# Mutations in a minibinder against an SMI1/KNR4 family protein

The target is an SMI1/KNR4 family protein from Enterobacterales: MRFFIGDDGYPSIEANGDFRILIDFLKDDIQRSIYGVNEFIEACKLVRSGSLPFWEGTGNSHTITIKPNGVEIFNEYTEESMIVSSIDEFEGYLEKWKHLISNTSSL

The starting binder has 68 residues: GVPPNLLLARGDPDFVVVTVFAPPGASEEEIERAREEAERLQRELDQMDPEEREEAIEEVRAERRRAR

A model of the two together, with the target as the first chain:
Amino acid sequence: MRFFIGDDGYPSIEANGDFRILIDFLKDDIQRSIYGVNEFIEACKLVRSGSLPFWEGTGNSHTITIKPNGVEIFNEYTEESMIVSSIDEFEGYLEKWKHLISNTSSL
Amino acid sequence: GVPPNLLLARGDPDFVVVTVFAPPGASEEEIERAREEAERLQRELDQMDPEEREEAIEEVRAERRRAR
């Protein structure tokens, strides 16, 4: 999986097709919003710490369900979903996206 | 630009939070309108029991599907 800035200057991800739903969530719901990505990162921390038994967030296009044993990413338009097997893995993708958009947002 | 995102989050059966986030460059007026809408929705959800909240959230999801 490779995080990069595309030729149009927009942040993007190159990965196999199994990651399409995650990529669409990052690009379509979070986009370039630092505040938005931080909301999901904080949710990960709250569930991992046991402060919340679960967290579910419905944005404009996707619903994210965070549980102690993994994360579901559900696309409201296609009704397709994928599972990330741990909170740490999902938060890792969020942190990489945050780092990427932080560099482009400051430009 | 892209309109502000209105995120409906829940974590505890009795806990719902409506949050707004906007892309860089959104106008103060757009942000304020979104914040006021989120506050109204938050107040409505706060008055519901957990089953009513679940139904309301499902209705929001269905509305977003129809907006496509």

Every structure and binding outcome here is a computed prediction, and nothing has been measured.

1. What would you expect T to K at position 19 of the binder to do to binding, if anything? Probably weaken it, so the starting design remains the baseline. T19, in the binder's second strand, rests against the target's helical Y35. The mutant has no reliable predicted placement, which may mean that a long, charged side chain suits this aromatic surface less well than compact threonine.

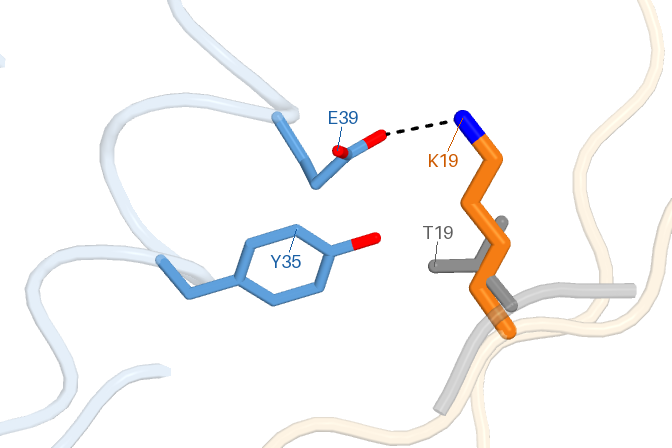
T to K at position 19 beside target Y35 and E39, with the old side chain gray, the new one orange and target residues blue. These views use one predicted model apiece and draw its polar contacts as dashes; the discussion ignores those that don't recur across predictions.

2. Does R to E at position 65 weaken the interaction with the target? Yes, the predicted interaction is far weaker. R65, in the binder's second helix, forms a salt bridge with target E76. Glutamate puts a negative charge opposite another, and repulsion plausibly explains why the mutant finds no dependable binding position.

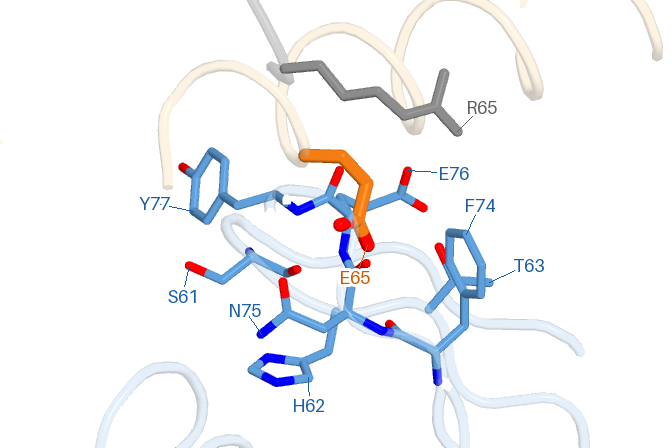
R to E at position 65, overlaid on the baseline's pose, near target T63, F74, E76 and Y77.

3. Following R to L at position 64, how does the binder compare with the baseline? It is predicted to bind worse. From the second helix, binder R64 hydrogen bonds to the backbone of target T58 and G59 and lies against G59 and N60. A leucine side chain cannot make those bonds, and the modelled complex becomes uncertain.

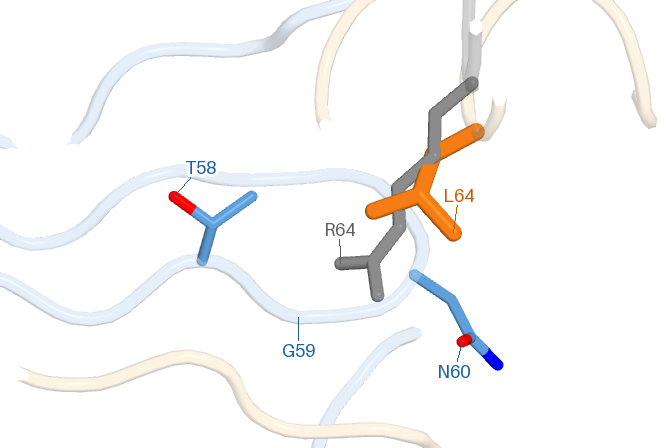
R to L at position 64, with target T58, G59 and N60.

4. What is R to I at position 10 likely to do to binding strength? Probably reduce it. R10, in the binder's first strand, touches target F54 and holds target E56 through both a salt bridge and a hydrogen bond between backbones. Isoleucine removes the charge and adds a branch close to the backbone. The mutant cannot be placed with confidence, and this result alone does not separate the two effects.

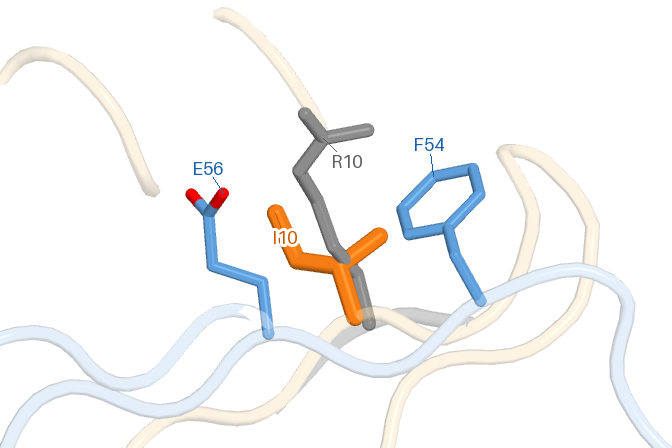
R to I at position 10, with target F54 and E56.

5. Does R to M at position 10 weaken the interaction? No, predicted binding is essentially unaffected, and the baseline keeps arginine. Methionine gives up the salt bridge and side-chain packing but retains the backbone bond to target E56, while binder N5 gains contact with target G59. The charge therefore seems dispensable, pointing to shape as isoleucine's likelier problem.

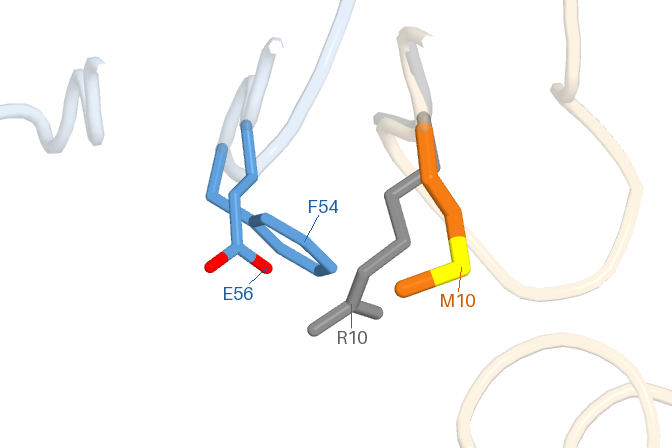
R to M at position 10, with target F54 and E56.

6. After R to Y at position 61, how does binding compare with the baseline? It is expected to be worse. Binder R61, in the second helix, lies across target T58, T63 and E76, with a hydrogen bond to T63 and a salt bridge to E76. A rigid, neutral ring probably cannot serve both polar partners, and the mutant has no clear docking position.

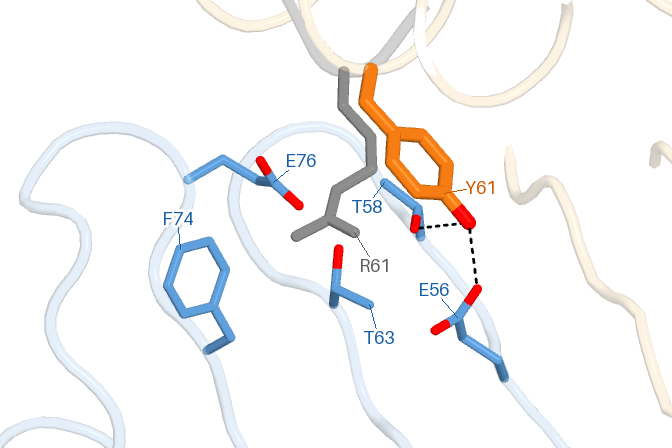
R to Y at position 61, with target E56, T58, T63, F74 and E76.

7. What effect, if any, would you expect from L to S at position 8? Probably much weaker binding. Binder L8, in the first strand, bonds to target T58 backbone to backbone. Serine could do the same, so that contact does not explain why the predicted complex loses its definition. Leucine may help hold the strand in shape within the binder.

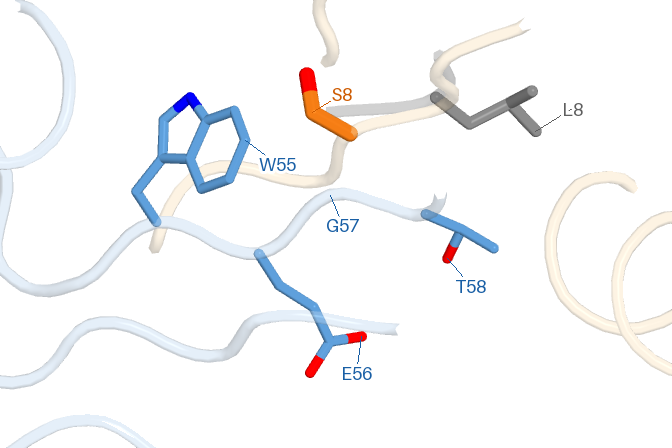
L to S at position 8, with target W55, E56, G57 and T58.

8. Does L to V at position 6 loosen the binder's hold on the target? No, the predicted interaction tightens, and this mutant becomes the baseline. L6, in the binder's first strand, only grazes target T58, G59 and N60, whereas the V6 backbone hydrogen bonds to N60. Binder N5 also gains contact with target G59, though R10 loses its contact with target F54. Valine favors strand geometry and may position the backbone better beside this target loop.

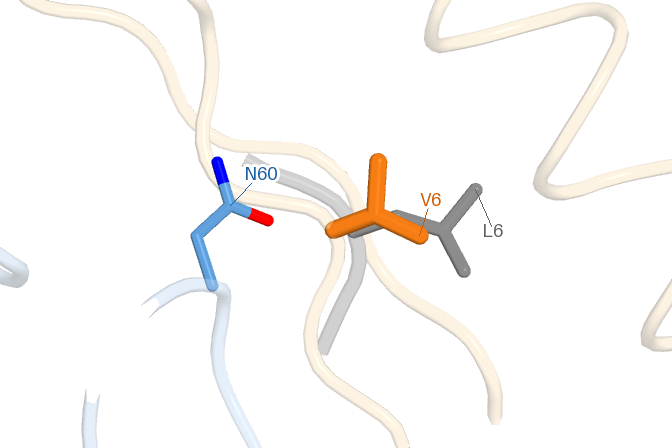
L to V at position 6, with target N60.

9. With D to V at position 12, how does the binder compare with the new baseline? It is predicted to bind far worse. Binder D12, in the first strand, sits against target P53, while valine merely brushes target L52. The added hydrophobic group thus finds little to cover, although so small a change in contacts hardly accounts for so large a loss.

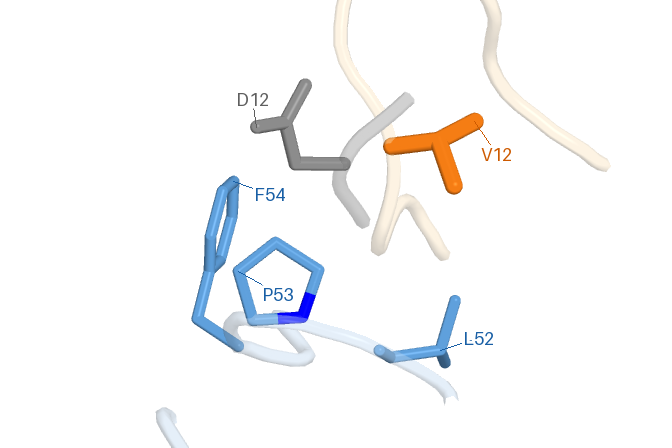
D to V at position 12, with target L52, P53 and F54.

10. How would you expect L to F at position 7 to affect binding? It probably weakens it greatly. Binder L7, in the first strand, nestles among target F40, W55, G57 and T58. Phenylalanine keeps these partners and adds G59, but binder V6 loses its bond to target N60, and binder T19 and F21 lose contact with target Y35 and D29, respectively. The larger ring appears to fit at the expense of the surrounding interface.

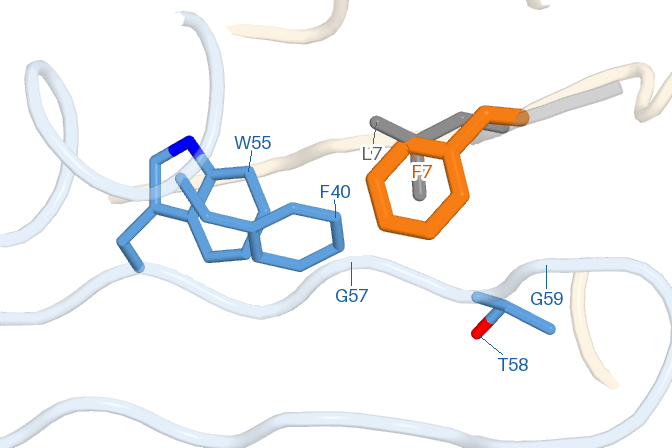
L to F at position 7, with target F40, W55, G57, T58 and G59.

11. Does A to L at position 22 weaken the interaction? Yes, by a wide margin in the prediction. A22 lies in a binder loop and scarcely reaches target S33, so its contacts do not explain why the mutant lacks a settled position. The extra bulk might disturb the loop next to binder F21.

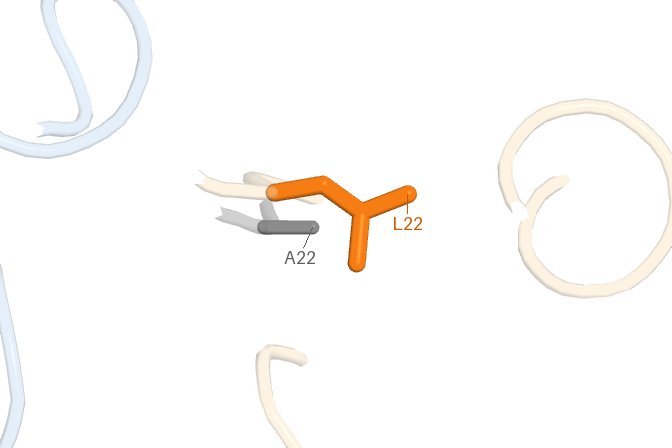
A to L at position 22, with no target residue near enough to be drawn.

12. Following L to I at position 7, how does the binder fare against the baseline? Its computed binding is far worse. Leucine's fit against target F40, W55, G57 and T58 gives way to an uncertain arrangement. Isoleucine is the same size and similarly hydrophobic, but branches nearer the backbone. Together with the phenylalanine mutant, this suggests that the site selects for leucine's particular shape.

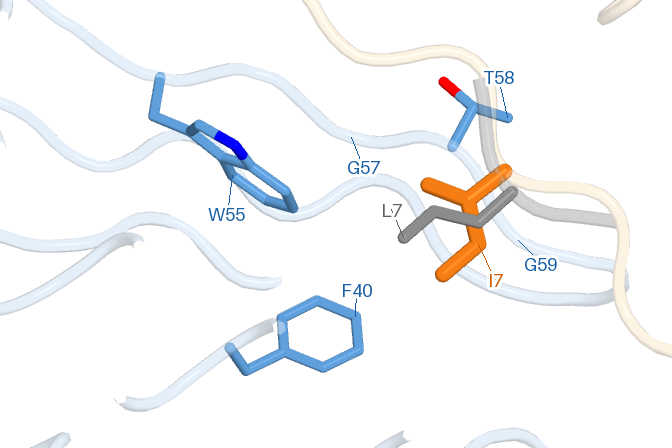
L to I at position 7, with target F40, W55, G57, T58 and G59.

13. What should F to R at position 21 do to the strength of binding? Probably lower it sharply. From the binder's second strand, F21 covers the target's helical residues D29, G36 and F40. Arginine could in principle pair with D29, but no convincing complex emerges. A charged group is probably a poor substitute for a flat ring over glycine and phenylalanine.

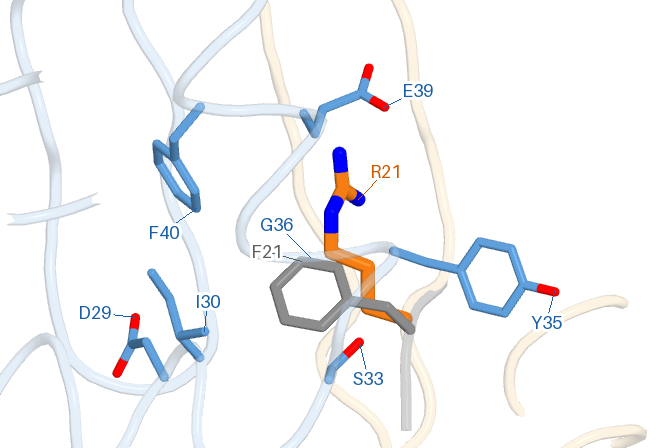
F to R at position 21, with target D29, I30, S33, Y35, G36, E39 and F40.

14. Is the interaction weakened by F to I at position 21? Yes, it is predicted to be much weaker. Isoleucine keeps the position hydrophobic, yet this mutant also has no trustworthy placement. Hydrophobicity alone seems insufficient, and spanning target D29, G36 and F40 may take the reach and broad face of a ring.

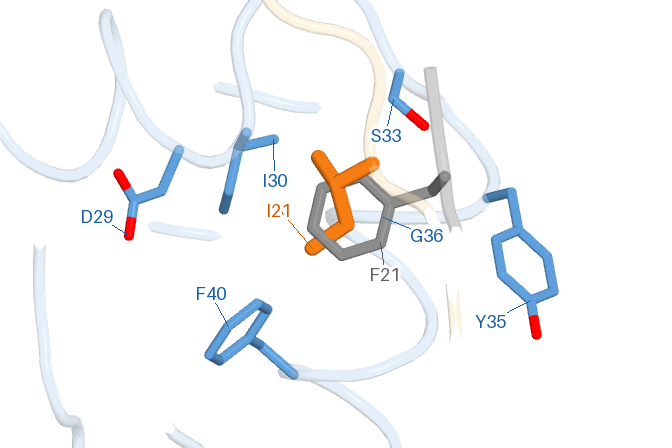
F to I at position 21, with target D29, I30, S33, Y35, G36 and F40.

15. After P to I at position 3, how does the binder compare with the baseline? It is predicted to bind better, and I3 joins V6 in the baseline. P3, in the binder's opening loop, makes only glancing contact with target Q31 and N60, while the I3 backbone hydrogen bonds to Q31. Replacing proline frees the backbone and restores its amide hydrogen, either of which could allow that bond.

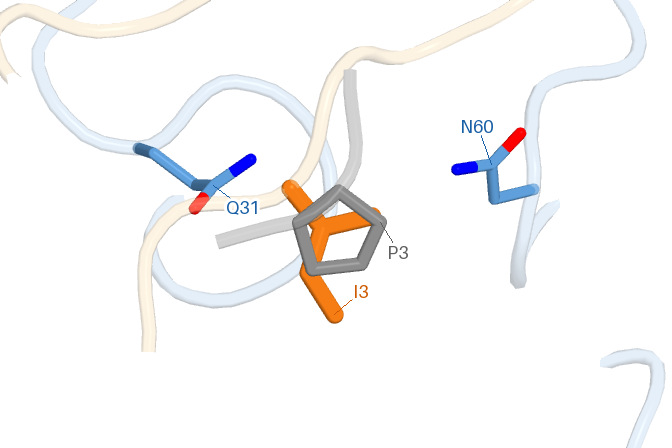
P to I at position 3, with target Q31 and N60.

16. What would you expect R to M at position 10 to do to binding in this updated baseline? Probably nothing, and arginine stays. The salt bridge to target E56 again disappears while the backbone bond survives. Binder R61 now pairs with E56 and hydrogen bonds to target T58, perhaps compensating, although it loses its packing against target T63 and binder R64 loses its bond to T58.

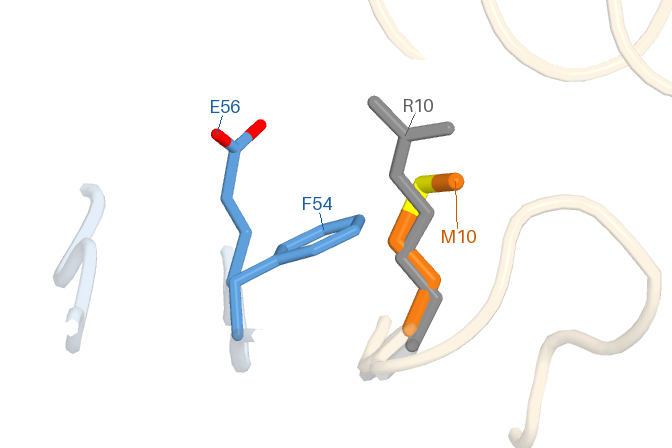
R to M at position 10, with target F54 and E56.

17. Does G to W at position 11 weaken the interaction? No, modelled binding is about the same, and the mutation is not carried forward. Binder G11, in the first strand, only skims target residues 52 to 55, whereas tryptophan lies against L52 and W55. Binder A22 gains a bond to target S33, and binder R61 trades its bond to target T63 for bonds to E56 and T58. However, binder L7 loses target F40 and binder T19 loses target Y35, so gains and losses may cancel.

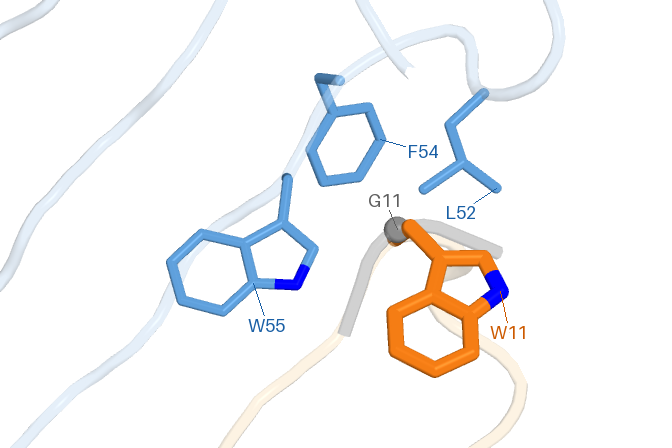
G to W at position 11, with target L52, F54 and W55.

18. Following R to K at position 64, how does binding stand against the baseline? It is predicted to be worse. Lysine bonds to the target backbone at G59 and N60 instead of T58 and G59, and also touches target E76 and Y77. Binder R61 leaves target T63 while gaining bonds to E56 and T58. Since leucine also does worse, arginine's broad, forked set of hydrogen bond donors seems to matter beyond its charge.

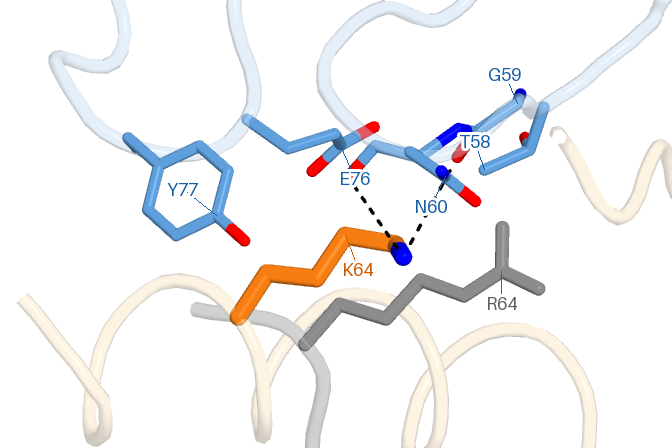
R to K at position 64, with target T58, G59, N60, E76 and Y77.

19. What is D to G at position 12 likely to do to binding? Probably strengthen it, and the mutation is kept. Binder D12 has no consistent target contact in this baseline, and glycine only brushes target P53 and F54. The gains lie nearby, where binder R10 regains target F54 and binder F15 settles against target L52 and W55. Glycine's small size and flexibility may let these neighbors approach, which would also fit the poor result with branched valine.

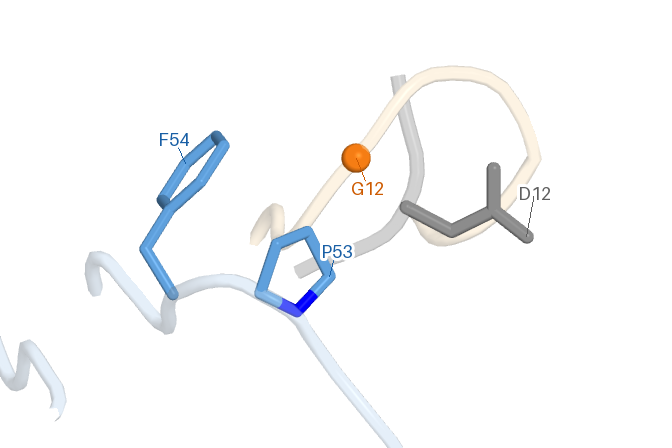
D to G at position 12, with target P53 and F54.

The best design combines P to I at position 3, L to V at position 6 and D to G at position 12, and is predicted to bind far better than the start: GVIPNVLLARGGPDFVVVTVFAPPGASEEEIERAREEAERLQRELDQMDPEEREEAIEEVRAERRRAR

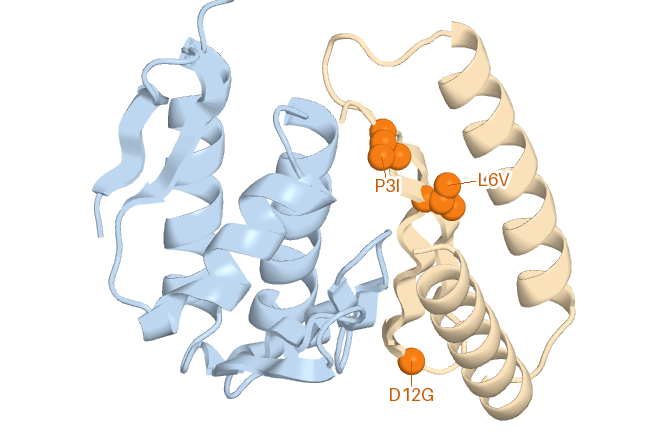
The final complex, with the target pale blue, the binder pale orange and side chains that differ from the start as orange spheres.

The predictions favor a binder whose first strand pairs with the target's, through backbone bonds from positions 8 and 10 to target T58 and E56. Leucine is preferred to serine at position 8, and position 10 accepts long, flexible arginine or methionine more readily than isoleucine. Around this pairing, the target appears to want closely fitted hydrophobic groups: binder L7 against target F40 and W55, binder F21 across the helical surface around G36 and F40, and binder F15 against target L52 and W55.

On the binder's second helix, the predictions favor arginine at positions 61, 64 and 65, serving target T63, E76 and the backbone of T58 and G59. They also favor isoleucine at binder position 3, valine at 6 and glycine at 12. Each replaces a residue with little direct contact and seems to help through backbone bonds or the packing of its neighbors.

The changes to avoid, by these predictions, are reshaping binder L7, removing the ring of F21, replacing the three helical arginines (above all with an acid facing target E76), and placing valine at position 12, lysine at 19 or leucine at 22. Extra contact from a large ring, as at positions 7 and 11, brings no predicted benefit when contacts elsewhere are lost.